# Antibody recognition of a bacterial acyl carrier protein

The surface this antibody Fv covers on a bacterial acyl carrier protein combines nonpolar helical side chains with a stretch rich in acidic residues. A script changes the Fv in steps, each starting from the incumbent, the best design so far. All structures and binding outcomes described here come from computation, and none has been measured.

Target sequence: MTNSQDIAQRVRQVLAQQARLSHDALTLDDTADLYQAGMTSHASVNVMLALEAEFDVEFPDHMLTRAVFASISAITAAVARLTDA

Starting Fv: VH: EVQLVQSGAEVKKPGASVKVSCKASGYIDTISFMHWVRQAPGQGLEWIGGIIRLLGITKYRQKFQGRVTMTADTSTSTVYMELSSLRSEDTAVYYCARLGPSSDSDESEYDTQVWGQGTLVTVSS VL: DVQVTQSPSSLSASVGDRVTITCRSSQSTEKRSYIIYYSWYLHKPGKAPQLLIYETSNRASGVPDRFSGSGSGTDFTLTISSLQPEDFATYYCMQEYGRSYTFGQGTKVEIK

Modelled complex:
């Protein structure tokens, strides 16, 4: 499993627990819009906190945007940047 | 379009407290922080702290820790900043702001920086 | 608290000049997992501050390409490659570390 694939899988697990999606987070397409899939703004803050705990990172304020949390691929890219430092 | 509307100017004595409000007008539904920044006369910008209004998560600049409290009322889309033990050097214009990057999302007003009109707080003996 | 020092504090330049403003942070980068992010703001009297550069070198949306940012460690630079009449303003750098922010003291740019 590549580092990016490992991050994406762990992101999916966090979403499955926190995001309250209408679809199974483990099988949802990486580019699917999570808000259209049922993630509320409240859920997205809980997802953010759970991702911080999972990856031992802190999202900087400028990454706390709807666009960054809108898809598995966007979240994975952001986490990859934070963990690659 | 989102606007941030702040409460009016205040005059306070040293040792008092001030509570400034910042109401979001329009749609704001974001994960991001709402920030407070001040500018004293003839001085530059100074960040005070911020709050994620949905869960009340706060972060304060260390200089203000113990004197500042930020709260939110989600039912009225309003954020508050209270600064206590006021001194003359706290005289400033206080801004609330959403400081996210300029929009890289075509579909969301939340990705654009928005600044309130400012609230003058004057501390005088 | 972290100190962020801008230089120069003010400058005068002609239209077409290359302008460089620097910031230096006292922030220690040892033993910390957080990434230091720098941004640059333009501020004109009576207007809200405008974001120019985020994450050290990325231009914000709608910012002309004459504005560029660079740097590493604790030293960061804003460059205006060809100064325009609308660029007279006060410029601030801002350090983001964790979720704490520190503005530099500002640089006033005046057009001759």
């Amino acid at each position: 499993m590549t580092n990016s694939q490992d991050i994406a899988q762990r992101v999916r697990q966090v979403l499955a627990q926190q995001a309250r999606l209408s679809h199974d987070a483990l099988t949802l397409d990486d580019t699917a819009d999570l808000y259209q899939a049922g993630m509320t703004s409240h859920a997205s803050v809980n997802v953010m906190l759970a991702l911080e705990a999972e990856f031992d990172v802190e999202f900087p304020d400028h990454m706390l945007t709807r666009a960054v949390f809108a898809s598995i691929s966007a979240i994975t890219a952001a986490v990859a940047r934070l963990t690659d430092a | 379009e989102v606007q941030l509307v702040q409460s009016g100017a205040e005059v306070k004595k040293p040792g008092a407290s001030v509570k400034v409000s910042c109401k979001a007008s329009g749609y704001i539904d974001t994960i991001s922080f709402m920030h407070w920044v001040r500018q004293a006369p003839g001085q530059g910008l100074e960040w005070i702290g911020g709050i994620i209004r949905l869960l009340g998560i706060t972060k304060y600049r260390q200089k203000f820790q113990g004197r500042v409290t930020m709260t939110a009322d989600t039912s009225t889309s309003t954020v508050y900043m209270e600064l206590s033990s006021l001194r003359s050097e706290d005289t400033a214009v206080y801004y609330c702001a959403r400081l996210g990057p300029s929009s890289d999302s075509d579909e969301s007003e939340y990705d654009t920086q928005v600044w309130g009109q400012g609230t003058l707080v004057t501390v005088s003996s | 608290d972290v100190q962020v020092t801008q230089s120069p504090s003010s400058l005068s330049a002609s239209v077409g000049d290359r302008v460089t403003i620097t910031c230096r942070s006292s922030q220690s980068t040892e033993k910390r997992s957080y990434i230091i992010y720098y941004s640059w703001y333009l501020h004109k009297p009576g207007k809200a501050p405008q974001l120019l550069i985020y994450e050290t070198s990325n231009r914000a949306s709608g910012v002309p390409d004459r504005f560029s940012g660079s740097g590493s460690g604790t030293d960061f630079t804003l460059t205006i490659s060809s100064l325009q009449p609308e660029d007279f303003a006060t410029y601030y750098c801002m350090q983001e570390y964790g979720r704490s922010y520190t503005f530099g003291q500002g640089t006033k740019v005046e057009i001759k």

Residues are numbered sequentially along each chain, without an antibody numbering scheme.

## The acidic stretch and the neighbouring nonpolar patch

Step 1 combines heavy-chain F33V with light-chain Y37W and R99N, and computed binding goes down sharply. In the starting design, heavy-chain Phe33 rests against target Asp61 and Leu64, and light-chain Tyr37 against target Pro60 and His62. Light-chain Arg99 forms salt bridges with target Glu52 and Glu58 and a hydrogen bond to the Phe59 backbone. Short, neutral asparagine cannot form those bridges, a plausible cause, but the variant has no reliable modelled placement to confirm it.

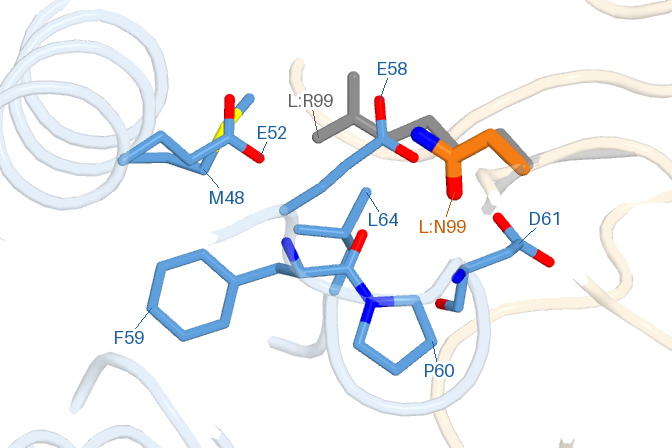
Light-chain R99N overlaid on the earlier pose, with the old side chain gray, the new one orange, and target residues including Glu52, Glu58 and Phe59 blue. Only one of the repeated predictions is pictured each time, with dashes for its possible hydrogen bonds; the text goes by what most predictions agree on, which may be fewer bonds.

Step 2, heavy-chain L99F with light-chain I35V and R99E, ranks far lower than the starting design. Beforehand, heavy-chain Leu99 only grazes target Asp61, while light-chain Ile35 lies against target Leu82 and Ala85. The new contacts are uncertain, but glutamate in place of light-chain Arg99 would probably be repelled by target Glu52 and Glu58.

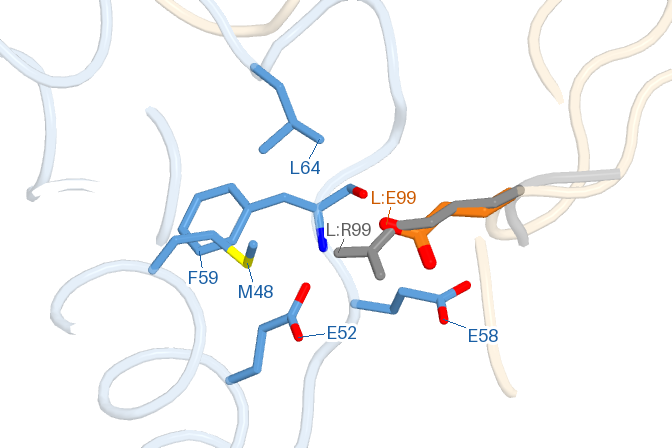
Light-chain R99E overlaid on the earlier pose, near target Glu52, Glu58 and Phe59.

In step 3, heavy-chain I31M and F33V with light-chain R32K are predicted to boost binding greatly, and all are carried forward. Heavy-chain Met31 keeps isoleucine's contacts with target Ser44, Leu64 and Phe69, exchanging Val45 and Thr65 for Met48. Its longer, flexible side chain may fit this patch more closely. Heavy-chain Val33 stays against target Asp61 but releases Leu64, which heavy-chain Ile52 now meets.

Elsewhere, heavy-chain Lys59 gains a salt bridge to target Glu58, while heavy-chain His35 and Tyr110 lose packing against target Asp61 and Arg66, respectively. Light-chain position 32 makes no lasting contact before or after, so the heavy-chain changes are the likelier contributors, though neither is isolated.

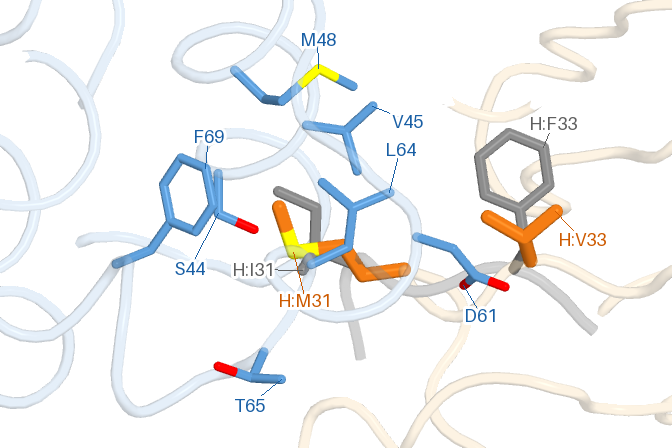
Heavy-chain I31M and F33V among target Ser44, Met48, Asp61, Leu64 and Phe69.

Step 4 introduces heavy-chain K59A with light-chain Y37L and G98Y, and the variant is expected to be a much weaker binder than the new incumbent. Alanine cannot keep the salt bridge to target Glu58. Leucine lacks the ring and hydroxyl of light-chain Tyr37, which contacts target His62 and hydrogen-bonds to Arg81. Light-chain position 98 gains bulk beside target Glu58, Pro60 and Asp61. With no dependable structure, each remains a possible cause.

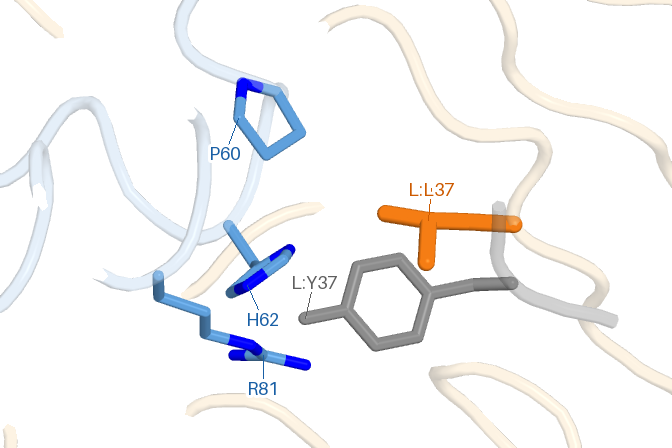
Light-chain Y37L beside target Pro60, His62 and Arg81.

## The helical face and the margins of the acidic stretch

Step 5, heavy-chain L54I and I57V with light-chain S33R, leaves computed binding about level, and the incumbent stays. Heavy-chain Ile54 retains target His42 and Val45 but loses Ser41, and heavy-chain Val57 still reaches target Leu49. Light-chain Arg33 forms a salt bridge to target Asp56, which serine only brushed. Small gains and losses may cancel.

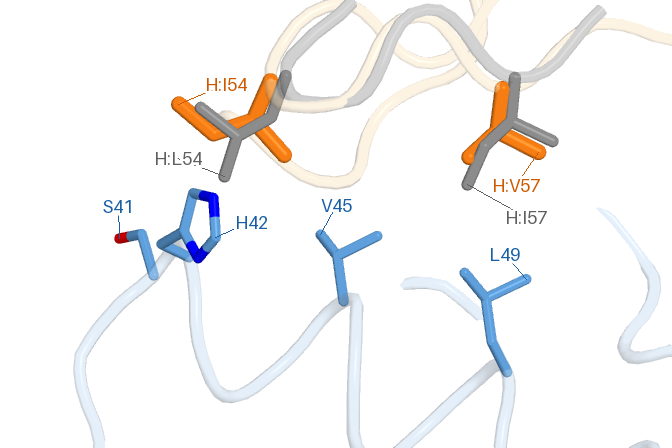
Heavy-chain L54I and I57V along target Ser41, His42, Val45 and Leu49.

With heavy-chain L99E and light-chain I35Q and R99H, step 6 ranks far lower. No trustworthy complex emerges, but the old contacts suggest reasons. Glutamate brings a like charge toward target Asp61, and glutamine replaces a nonpolar group lying against target Arg81 and Leu82. Histidine, shorter than arginine and mostly uncharged, is unlikely to preserve the salt bridge to target Glu52.

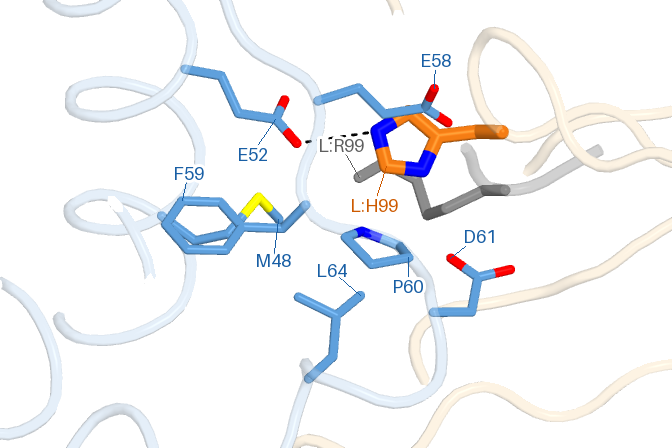
Light-chain R99H near target Glu52, Glu58, Phe59 and Pro60.

Step 7 makes heavy-chain I52L, L54F and S103A, which together are predicted to diminish binding. Heavy-chain Leu52 gives up target Leu64 and merely skims Val45 and Met48. Heavy-chain Phe54 keeps target His42 but loses Ser41 and Val45. A new contact between heavy-chain Ala103 and target Thr65 apparently does not compensate, suggesting that this face needs a matching shape as well as nonpolar character.

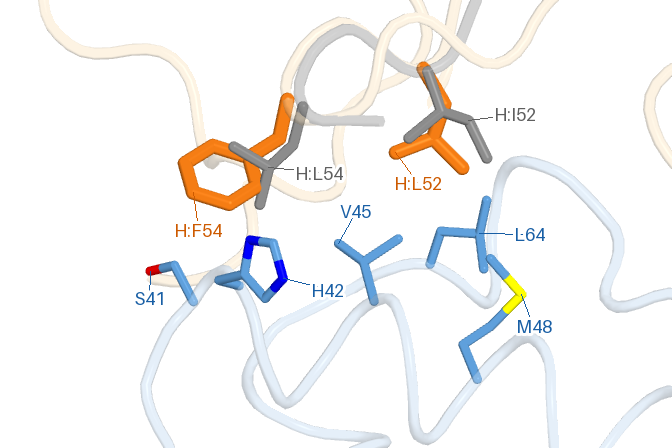
Heavy-chain L54F and I52L with target Ser41, His42, Val45, Met48 and Leu64.

## Around target Asp61

Step 8 joins heavy-chain M31Q to light-chain E96K and G98F, and computed binding goes down steeply. Glutamine would put a polar amide where methionine meets target Met48, Leu64 and Phe69. Light-chain Glu96 hydrogen-bonds to the backbone of target Asp61 despite their like charges, so lysine might ease repulsion while sacrificing that bond. Phenylalanine adds bulk nearby. These are inferences, since the variant cannot be placed with confidence.

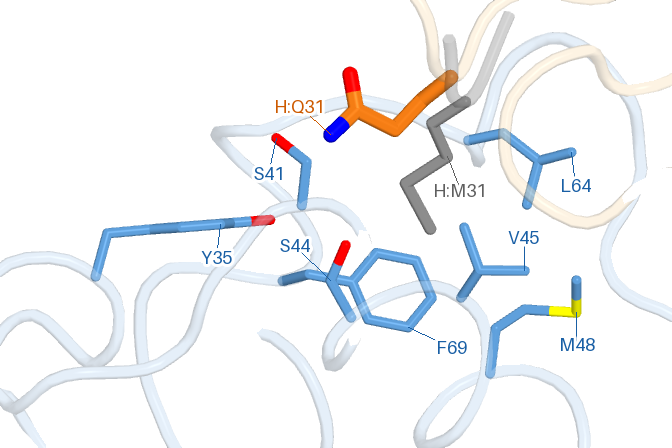
Heavy-chain M31Q overlaid on the earlier pose, among target Ser44, Met48, Leu64 and Phe69.

The step 9 variant, heavy-chain G100N with light-chain I35D and G98F, is expected to be a weaker binder. Heavy-chain Asn100 trades glycine's backbone hydrogen bond to target Asp61 for packing against Asp61 and His62. Light-chain Asp35 loses target Leu82 and scarcely reaches Arg81. Light-chain Phe98 gains a backbone hydrogen bond with target Asp61 and settles against Glu58, where light-chain Tyr34 loses its packing. The losses seem to outweigh the gains, although the phenylalanine can be accommodated here.

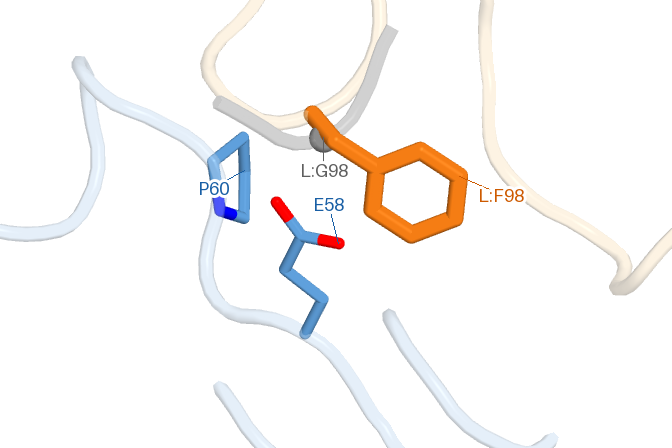
Light-chain G98F beside target Glu58 and Pro60.

Heavy-chain D29S, K59H and L99E, in step 10, are predicted to diminish binding severely. The incumbent's heavy-chain Asp29 makes only glancing contact with target Ser41. Although the new geometry is unresolved, the likelier costs are losing lysine's salt bridge to target Glu58 and again placing a carboxylate near target Asp61.

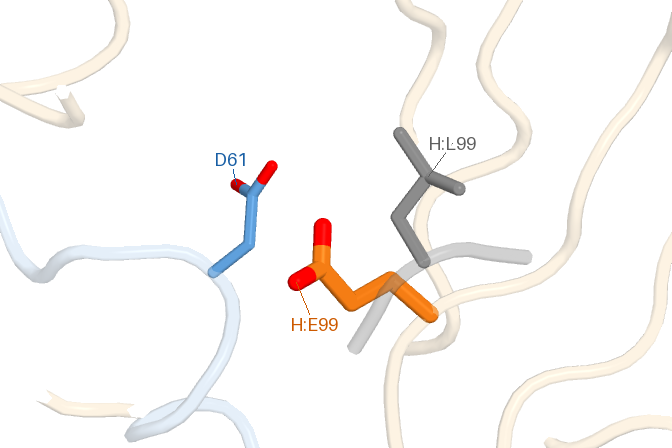
Heavy-chain L99E near target Asp61.

Step 11 tries heavy-chain I52D with light-chain S33W and Y101K, and ranks far lower. Aspartate puts a charge where isoleucine covered target Leu64, and tryptophan may crowd the loop around target Asp56. Lysine could in principle pair with target Asp61, but it replaces a tyrosine that both packs against that residue and hydrogen-bonds to it. The model offers no firm arrangement to distinguish these effects.

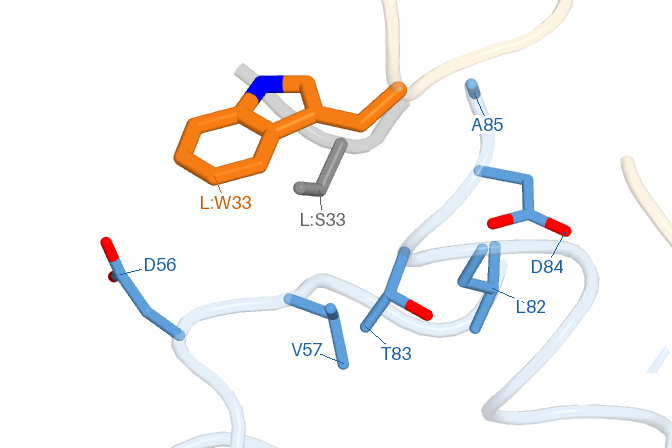
Light-chain S33W overlaid on the earlier pose, near target Asp56, Val57 and Leu82.

In step 12, light-chain Y37N, E96R and R99Y send computed binding far down. The replaced residues contact target His62 and Arg81, the Asp61 backbone, and the Glu52 and Glu58 region, respectively. Their successors' contacts cannot be established, but the new arginine does not rescue this combination, hinting that a positive charge must be precisely positioned.

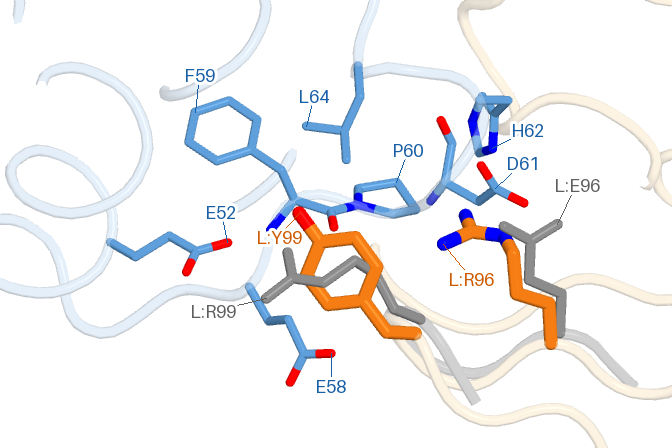
Light-chain R99Y and E96R overlaid on the earlier pose, near target Glu52, Glu58, Asp61 and His62.

## The His42 flank and the Asp56 loop

Step 13, heavy-chain V33P and L54F with light-chain E55D, ranks lower. Heavy-chain Pro33 keeps target Asp61 and adds Leu64, while light-chain Asp55 loses glutamate's faint contact with target His62. Packing also appears between heavy-chain Thr30 and target Ser41, and between light-chain Glu96 and target Pro60 and Asp61. These mixed shifts do not clearly explain the decline, though heavy-chain Phe54 loses target Val45, as in step 7.

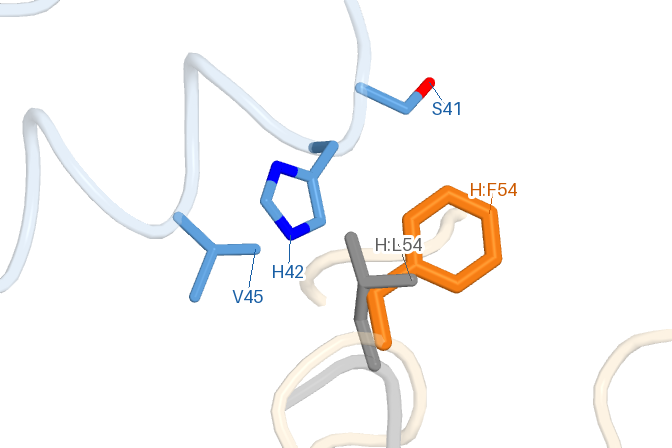
Heavy-chain L54F beside target Ser41, His42 and Val45.

Step 14 combines heavy-chain L54I with light-chain S33R and Y34A; computed binding goes up, and the variant becomes the incumbent. Heavy-chain Ile54 again holds target His42 and Val45 without Ser41. Light-chain Ala34 surrenders tyrosine's hydrogen bond and packing with target Glu58. Where serine hardly engaged the loop, light-chain Arg33 now forms salt bridges with target Asp56 and Glu58, lies against Asp56 and Val57, and hydrogen-bonds to the Val57 and Glu58 backbones.

In step 5 the same arginine reaches only target Asp56, so removing the neighbouring tyrosine may give it room. That comparison does not isolate light-chain Y34A, however, because step 5 also carries heavy-chain I57V.

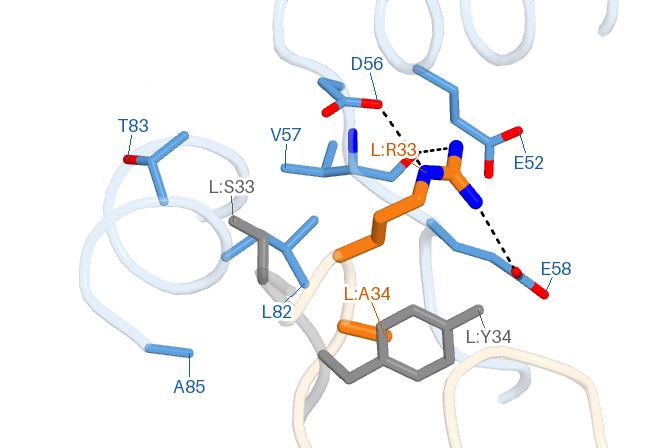
Light-chain S33R and Y34A alongside target Asp56, Val57 and Glu58.

Step 15 makes heavy-chain H35Y with light-chain Y37N and R99N, and a much weaker binder is expected. The changes disturb histidine's hydrogen bond to target Asp61, tyrosine's packing against target Pro60 and His62, and arginine's salt bridge to target Glu52. No credible placement results, and the loss cannot be assigned to any single change.

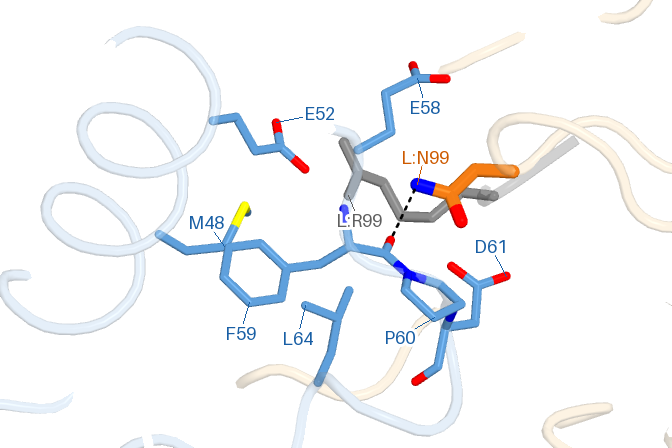
Light-chain R99N near target Glu52, Glu58 and Phe59.

## The interface as a whole

The best design overall comes from step 14 and carries heavy-chain I31M, F33V and L54I with light-chain R32K, S33R and Y34A. It ranks far higher than the start, and its interface is predicted with moderate confidence.

Final Fv: VH: EVQLVQSGAEVKKPGASVKVSCKASGYIDTMSVMHWVRQAPGQGLEWIGGIIRILGITKYRQKFQGRVTMTADTSTSTVYMELSSLRSEDTAVYYCARLGPSSDSDESEYDTQVWGQGTLVTVSS VL: DVQVTQSPSSLSASVGDRVTITCRSSQSTEKKRAIIYYSWYLHKPGKAPQLLIYETSNRASGVPDRFSGSGSGTDFTLTISSLQPEDFATYYCMQEYGRSYTFGQGTKVEIK

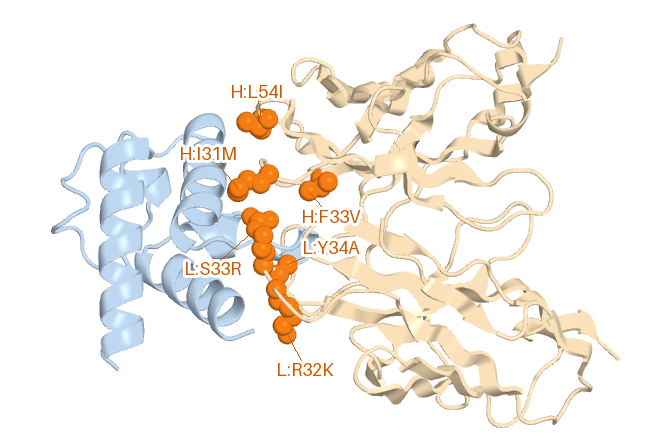
The final complex, with the target pale blue, the binder pale orange, and side chains that differ from the start as orange spheres.

On the nonpolar surface, the predictions favor aliphatic heavy-chain side chains: Met31 against target Met48, Leu64 and Phe69, a compact Val33 nearby, Ile52 over target Leu64, and leucine or isoleucine at position 54 against target Val45.

Along the acidic stretch, they favor long, positively charged side chains, with light-chain Arg99, heavy-chain Lys59 and light-chain Arg33 (beside a small Ala34) sharing target Glu52, Asp56 and Glu58. They also favor keeping heavy-chain His35 and Gly100 and light-chain Tyr101 as hydrogen-bond partners for target Asp61, light-chain Tyr37 against target His62, and light-chain Ile35 against target Leu82.

The predictions argue against replacing light-chain Arg99 or Tyr37, adding acids near the target's carboxylates, making the nonpolar contacts polar, or placing phenylalanine at heavy-chain position 54. Because every step makes several changes at once, each preference remains an inference from combinations.